# Fitting a helical minibinder to the loops of a TlpA reductase

A site built mostly from loops asks a binder to cover exposed hydrophobic side chains, satisfy open backbone groups and accommodate nearby charges, all at once. That was the problem posed by this target, a TlpA family protein disulfide reductase from Microvirga. The structures and effects described here came from a structural model, so they are plausible predictions that no experiment has verified.

Target sequence: MTFAMLLAIAPTLGCTPVSANELPERLQAHEAPRPVPAVAFKGQRDEDLTLASFRGRFVVLNIWATWCVPCRKEMPTLDRLQSRFDKKDVVVVALSLDRKGSEVVDKFFREIGVEHLVPYLDPSGRALRELGLVGLPGTLLIDRNGQEIGRLLGEADWSSQTMVEFIKAKAGAATQP

Starting binder, 63 residues: MTEREKKIQEAIEERLAYAKLFIAYNDFVDENGGFDDDDADKTLAPINMGAYQATKEINRLRQ

The predicted pose of the binder on its target:
Amino acid sequence: MTFAMLLAIAPTLGCTPVSANELPERLQAHEAPRPVPAVAFKGQRDEDLTLASFRGRFVVLNIWATWCVPCRKEMPTLDRLQSRFDKKDVVVVALSLDRKGSEVVDKFFREIGVEHLVPYLDPSGRALRELGLVGLPGTLLIDRNGQEIGRLLGEADWSSQTMVEFIKAKAGAATQP
Amino acid sequence: MTEREKKIQEAIEERLAYAKLFIAYNDFVDENGGFDDDDADKTLAPINMGAYQATKEINRLRQ
């Protein structure tokens, strides 16, 4: 009852109106948090990491590759999303499946002027199967307890006001200008 | 069934076919230790593009 009956956005058949600022378009929000596999990957310095390495932070886990056209299209918006949050609160984990390794990712980040993202790698591609993704890009929203609260298959504008406000609310985090 | 509905159903079937190919190929490469990195990327990229285009067509036809 608190946020009042807002004007409907097209997907609400016979339900209360939903404003553009409540649920981001195409986000599959879960009714309850779901467990996430550990998912092993490599950091920028080739260190071994899992999702547990980020416990205590809200994680935007983006599975992508440099050969994926819609992945490349959205990557600047993920960089802008990261800029809105302190990494101790919200971290964008852009996990590349590029089998050619970090060199192609670093080149792409330079070409598009990434300023805030840090690249992570899973050249095995095992994360894709473990997370149940059927295409790229795929993005999981993982709460501070390591539970998945939602996912989005395909590209999005991760820097949109609706998306930033949703993540801010779910993470319990302040945004930065 | 209308022509629009037929086109939507065809696009959904195409999307499902790409999903199956994507999973099967990624599992194959994973099981074989990343057979040829260039060949894997060359095969997965067109499959993913097909899935992406089929999804866009579904969305276009529904709106």
């Amino acid at each position: 009852m608190t946020f009042a009956m807002l004007l409907a956005i097209a997907p609400t058949l016979g339900c209360t109106p939903v404003s553009a600022n409540e649920l981001p378009e195409r986000l599959q929000a879960h009714e309850a948090p779901r467990p996430v596999p550990a998912v092993a990957f490599k950091g920028q310095r080739d260190e071994d990491l899992t999702l547990a390495s980020f416990r205590g932070r809200f994680v935007v886990l983006n599975i992508w590759a440099t050969w994926c056209v819609p992945c490349r299209k959205e990557m600047p918006t993920l960089d802008r999303l990261q800029s809105r949050f302190d990494k101790k609160d919200v971290v964008v984990v852009a996990l590349s499946l590029d089998r050619k390794g970090s060199e192609v990712v670093d080149k792409f980040f330079r070409e598009i002027g990434v300023e805030h993202l840090v690249p992570y790698l899973d050249p095995s591609g095992r994360a894709l199967r473990e997370l149940g993704l059927v295409g790229l890009p795929g993005t999981l929203l993982i709460d501070r307890n390591g539970q998945e609260i939602g996912r989005l298959l395909g590209e999005a504008d991760w820097s949109s006001q609706t998306m930033v406000e949703f993540i801010k609310a779910k993470a319990g985090a302040a945004t930065q200008p | 069934m209308t022509e629009r509905e037929k086109k939507i159903q065809e696009a959904i079937e195409e999307r499902l076919a790409y999903a199956k190919l994507f999973i099967a190929y990624n599992d194959f490469v994973d099981e074989n230790g990343g057979f040829d990195d260039d060949d894997a990327d060359k095969t997965l990229a067109p499959i993913n593009m097909g899935a992406y285009q089929a999804t866009k067509e579904i969305n276009r036809l529904r709106q």

Two binder helices formed the starting interface. The first laid A19, F22 and I23 against target V134, while its D27 and D30 paired with target R129 and R126. The second gathered D41, L44 and A45 around target W67, and placed N48 against target L136 and Y52 against target P70 and E155. Each round altered the incumbent, the best design up to that point, and was compared with it.

## Round 1: A19→L + A45→M

Binder A19 sat against target V134, and binder A45 against target W67. Enlarging both greatly reduced predicted binding, and the starting design stayed. The variant could not be placed reliably on the target. Crowding was a plausible cause, though the two changes could not be judged separately.

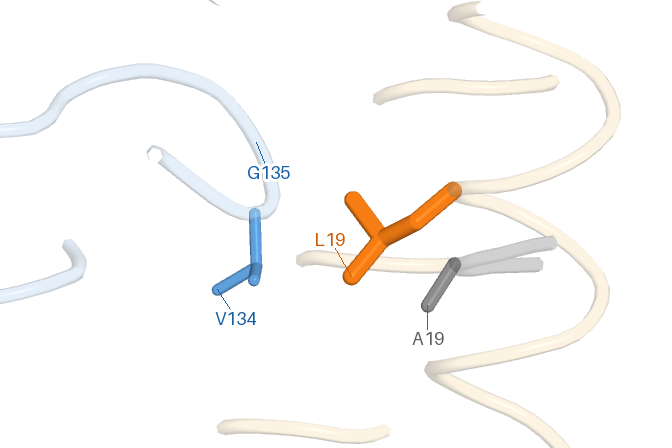
Binder A19→L beside target V134 and G135, with the old side chain gray, the new one orange and target residues blue. Each close-up shows one of several predicted models, with close polar atoms joined by dashes; only those that persist from model to model count as bonds in the text.

## Round 2: V29→Q + D41→Q

Binder V29 grazed target R99, while binder D41 lay against target W67 and hydrogen-bonded to it, close to the like charge of target D98. Predicted binding was essentially unchanged, and neither glutamine was kept. Q29 brushed target R99 and S124, and Q41 only skimmed W67. Binder D37 gained hydrogen bonds to the target backbone at R99 and K100 but now approached D98 itself, so gains and losses may have cancelled.

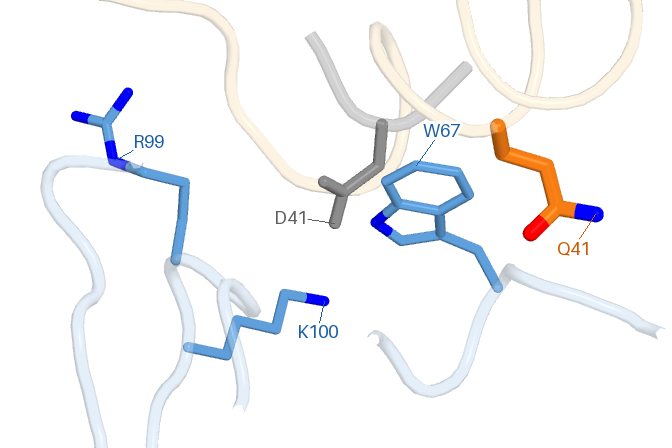
Binder D41→Q with target W67, R99 and K100.

## Round 3: A40→V

On the second helix, binder A40 rested against target R99. Valine was predicted to strengthen binding greatly, and this design became the incumbent. V40 still met R99, but the binder shifted: its F22 exchanged target V134 and G135 for W67, its I23 reached target R129, and its R15 traded a backbone hydrogen bond at V134 for packing. The branched side chain may have helped by reseating the helices.

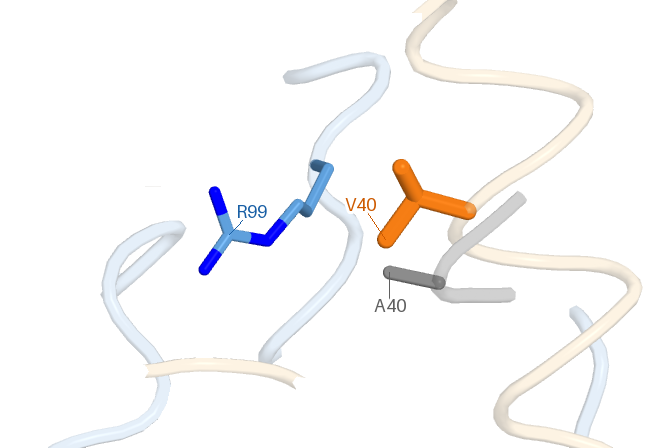
Binder A40→V next to target R99.

## Round 4: M49→E

Binder M49 made only glancing contact with target V69 and P70. The change was predicted to be neutral and was not carried forward. Glutamate found no lasting partner, which suggested that the methionine had contributed little.

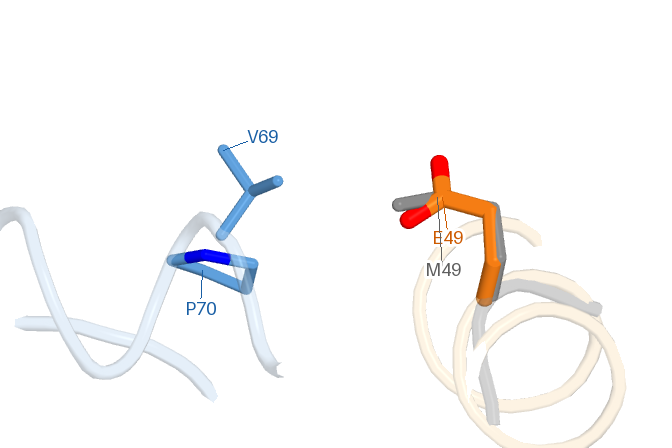
Binder M49→E near target V69 and P70.

## Round 5: N48→D + Y52→Q

Binder N48 touched target W67 and L136 and hydrogen-bonded to the L136 backbone; binder Y52 lay on target P70 and E155, hydrogen-bonding to the latter. Predicted binding was far weaker, and the pair was dropped. No dependable arrangement of the complex emerged. Aspartate lacks the amide's hydrogen-bond donor and glutamine lacks the aromatic face, so either loss could have been responsible.

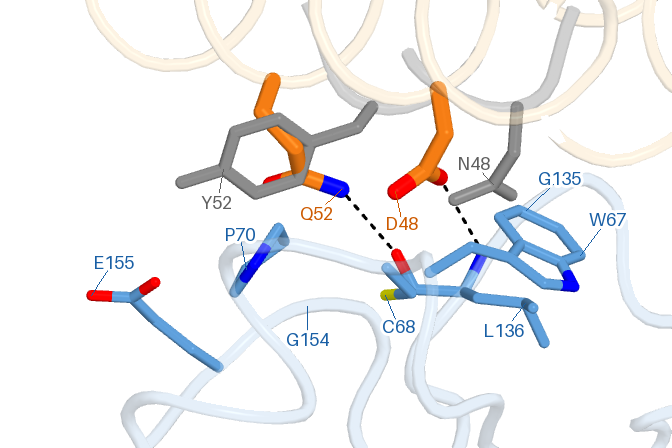
Binder N48→D + Y52→Q among target residues including W67, P70, L136 and E155.

## Round 6: A19→P

Binder A19 contacted target V134 from within the first helix. Proline was predicted to be strongly deleterious, so alanine stayed. The binder's position became uncertain, probably because proline, having no backbone NH, disturbed the helix where it met the target.

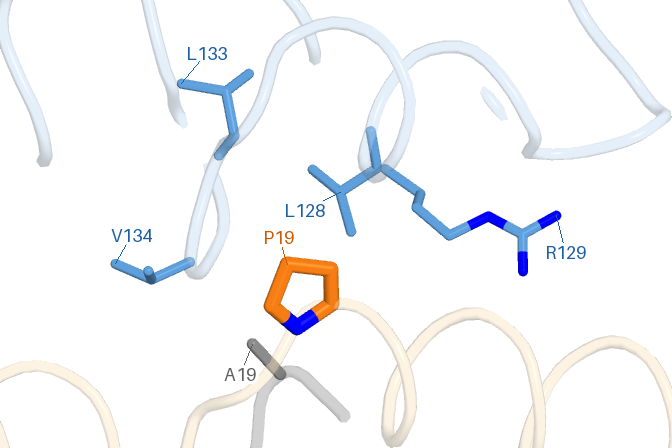
Binder A19→P with target L128, R129, L133 and V134.

## Round 7: D41→E

In the incumbent, binder D41 touched target W67 and R99 and hydrogen-bonded to W67 and the backbone of R99 and K100, still near target D98. Lengthening it reduced predicted binding, and aspartate was retained. E41 formed a salt bridge with K100 and still touched W67, but lost those hydrogen bonds without escaping D98. Binder N26 also let go of R99. The shorter acid apparently fitted this loop better.

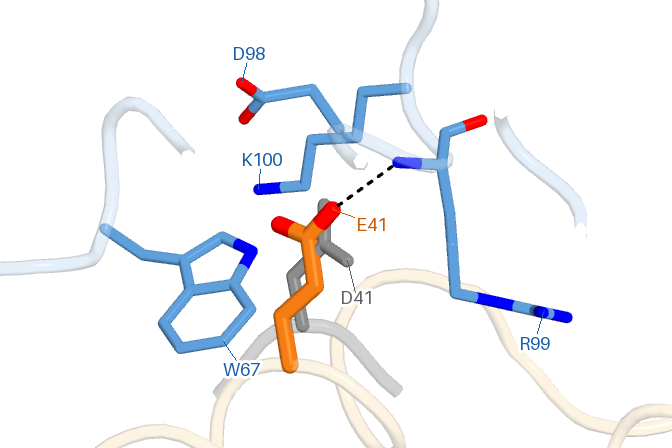
Binder D41→E beside target W67, D98, R99 and K100.

## Round 8: L44→Y

Binder L44 leaned on target W67. With tyrosine, predicted binding was weaker, and the incumbent stood. The ring still touched W67, but the binder moved, its R15 and F22 reverting to their starting contacts and its I23 leaving target R129. The added bulk seemed to undo the seating gained in round 3.

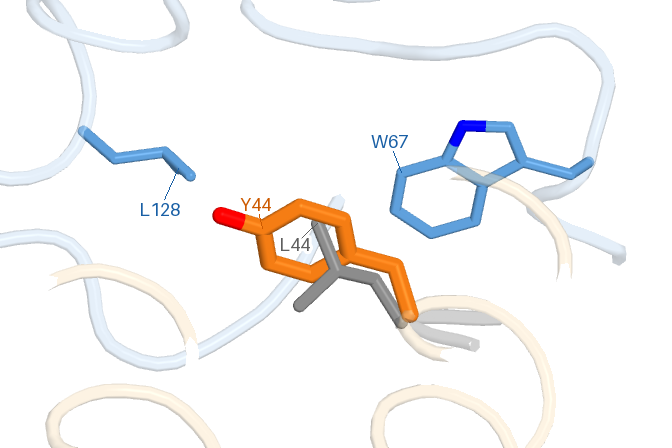
Binder L44→Y with target W67 and L128, the old binder laid onto the new pose.

## Round 9: R15→K

Binder R15 lay along target V134. Lysine was predicted to weaken binding sharply and was discarded. K15 held no persistent contact, and binder I23 and N26 lost their holds on target R129 and R99, respectively. Since the charge was preserved, arginine's reach and flat guanidinium group were probably what mattered.

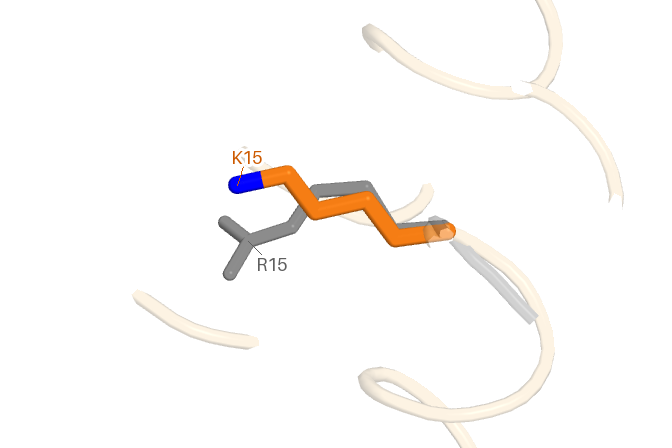
Binder R15→K, the old binder laid onto the new pose, with no target residue close enough to draw.

## Round 10: N26→Q

Binder N26 was hydrogen-bonded to target R99. Predicted binding improved with glutamine, which joined V40 in the incumbent. Q26 gave up that bonding and lightly touched target S124, G125 and R129, while binder D37 gained a salt bridge with R99. Freeing the arginine for a charged partner may have been the benefit.

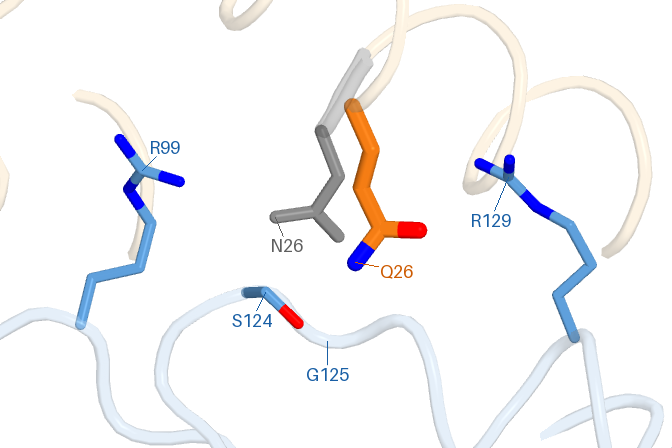
Binder N26→Q with target R99, S124, G125 and R129.

## Round 11: R62→E

Near the binder's C terminus, R62 had no stable contact with the target. Reversing its charge left predicted binding about the same, and arginine stayed. Glutamate made no lasting contact either, as expected of a position outside the interface.

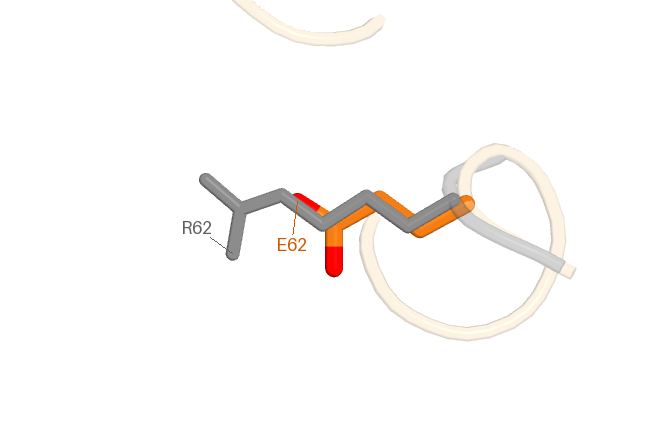
Binder R62→E, with no target residue near enough to draw.

## Round 12: A45→L

The methyl group of binder A45 met target W67. Leucine greatly reduced predicted binding and was not kept. It still contacted W67, but binder D41 lost its packing and backbone hydrogen bond at target R99. Together with round 1, this suggested little room for a large side chain here.

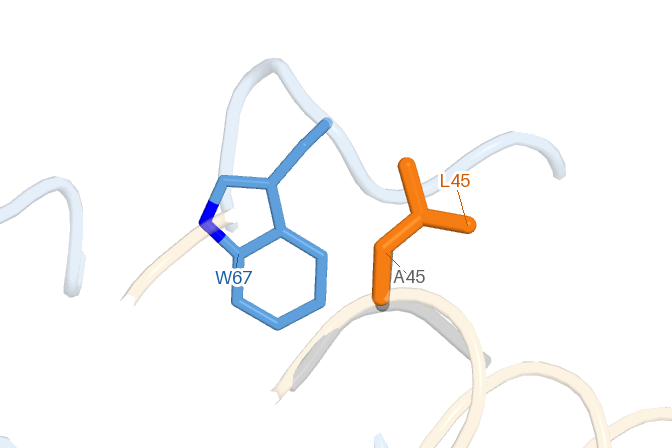
Binder A45→L against target W67.

## Round 13: N59→F

Toward the end of the second helix, binder N59 touched target R26. Predicted binding was much weaker with phenylalanine, and the incumbent held. The ring packed against target E25 and R26, but the binder shifted, losing the packing of its I23 on target R129 and its D38 on target K100. A local gain apparently came at the expense of the wider fit.

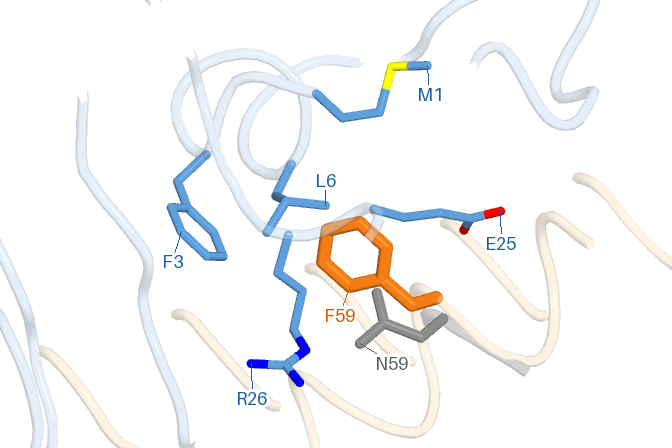
Binder N59→F with target M1, F3, L6, E25 and R26, the old binder laid onto the new pose.

## Round 14: Y18→F + P46→A

Neither Y18 nor P46 of the binder engaged the target consistently. The pair was predicted to be beneficial, and both entered the incumbent. The new residues also stayed clear of the target. Binder D37 moved from target R99 to K100, where binder D38 lost its packing, and binder D41 traded its hydrogen bond to target W67 for a salt bridge with K100. Removing a proline may have regularized the second helix, but neither change was tested alone.

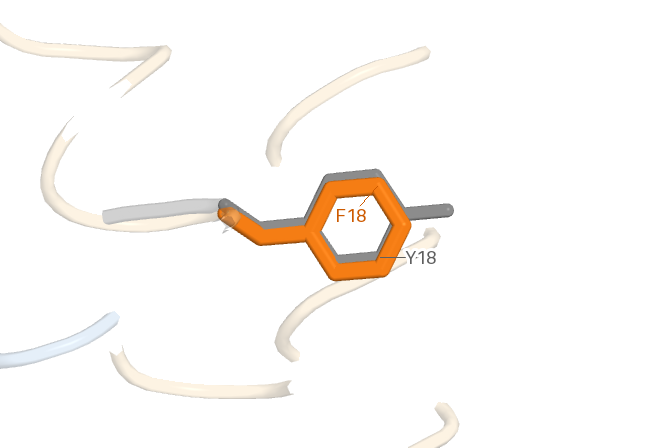
Binder Y18→F, with no target residue within drawing distance.

## Round 15: D38→E + A51→Y

Binder D38 formed a salt bridge with target K100, and binder A51 just reached target V134 and G135. Together the changes were predicted to weaken binding greatly, and both were dropped. E38 kept the bridge and Y51 pressed on V134 and G135, but binder R15, I23 and D30 lost their contacts with target V134, R129 and R99, respectively. Tyrosine may have wedged the first helix away, although its effect was not isolated.

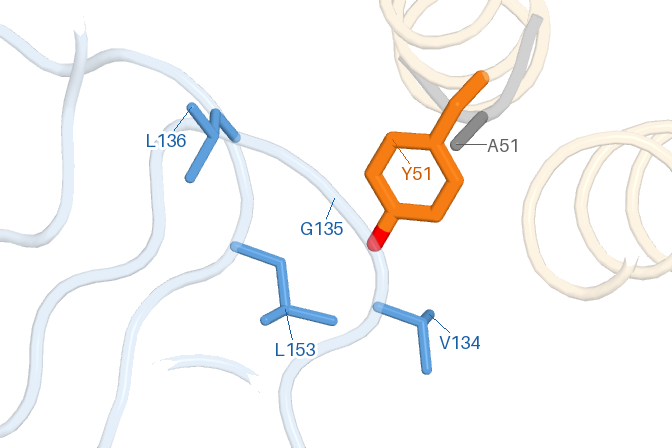
Binder A51→Y beside target V134, G135, L136 and L153.

## Round 16: N59→L

Binder N59 still rested on target R26. Leucine was predicted to be highly deleterious, so asparagine remained. L59 found no steady partner and the binder moved, its R15 and I23 losing their packing and its D30 switching from target R99 to R129. With phenylalanine also unfavorable, the position seemed to prefer a small polar side chain.

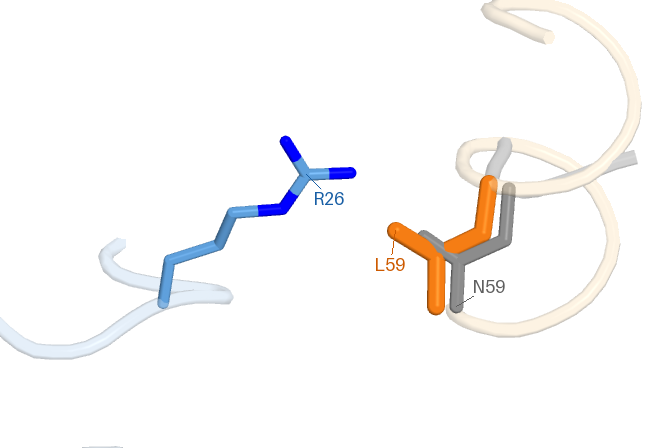
Binder N59→L near target R26, the old binder laid onto the new pose.

## Round 17: I23→Q + T55→Y

Binder I23 lay against target R129, and binder T55 against target L153. Predicted binding was reduced, and the incumbent stayed. Q23 kept its packing and added a backbone hydrogen bond with R129, while Y55 covered target L153 and G154 and hydrogen-bonded to target R26 and the L153 backbone. These gains did not explain the result; the loss of the binder D37 and D41 contacts with target K100 may have outweighed them.

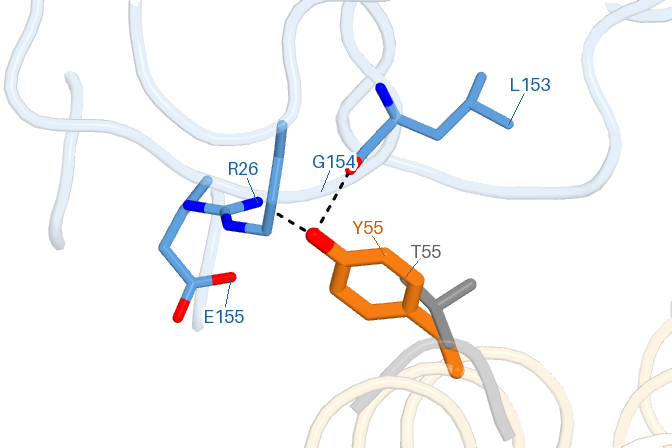
Binder T55→Y with target R26, L153, G154 and E155.

## Round 18: R15→Y + L44→V

Binder R15 contacted target V134, and binder L44 contacted target W67. Predicted binding fell steeply, and neither change was adopted. V44 still reached W67, but Y15 only brushed target L6, V134 and G135. The binder shifted, picking up target L6 and P11 while its I23 left target R129. Losing arginine was a plausible cause given round 9, though valine may have contributed.

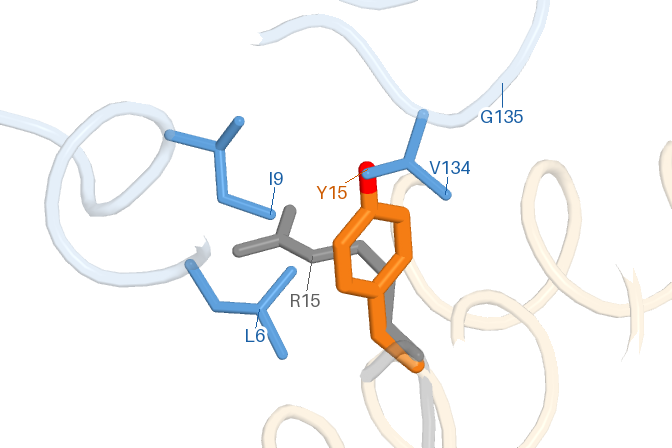
Binder R15→Y with target L6, I9, V134 and G135, the old binder laid onto the new pose.

## The resulting design: Y18→F + N26→Q + A40→V + P46→A

The best design was the incumbent from round 14, with predicted binding far stronger than at the start and a confidently modelled interface.

Final binder: MTEREKKIQEAIEERLAFAKLFIAYQDFVDENGGFDDDDVDKTLAAINMGAYQATKEINRLRQ

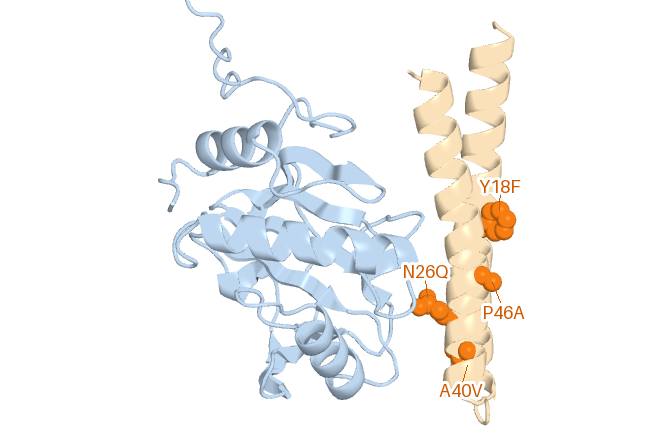
The whole final complex, with the target pale blue, the binder pale orange and side chains that differ from the start as orange spheres.

## What this target wants from a binder

The predictions favored a close fit around target W67 and V134. Binder F22, D41, L44 and A45 surrounded the tryptophan, with leucine preferred to tyrosine at 44 and alanine to leucine at 45. Against V134, they favored the binder's long R15 and its small, helix-compatible A19. Valine at binder position 40 gave the largest predicted gain, probably through seating, since it was not among the final contacts.

Around that core, binder acids met the target's basic residues: D27 with R129, D30 with R99, and D38 and D41 with K100. Aspartate was favored over glutamate at binder position 41, though glutamine was tolerated in a paired change. Binder Q26 ended up hydrogen-bonded to target R129. Along the second helix, the best design kept the N48 amide on the target L136 backbone, the Y52 ring on target P70 and E155, T55 on target L153 and polar N59 beside target R26; of these, only N59 was probed alone.

The predictions argued against proline at binder position 19, extra bulk at 44 or 45, replacing R15, and hydrophobic residues at 59. They favored the F18 and A46 pair even though neither held the target directly, and they repeatedly disfavored variants that gained local contacts while giving up established ones elsewhere.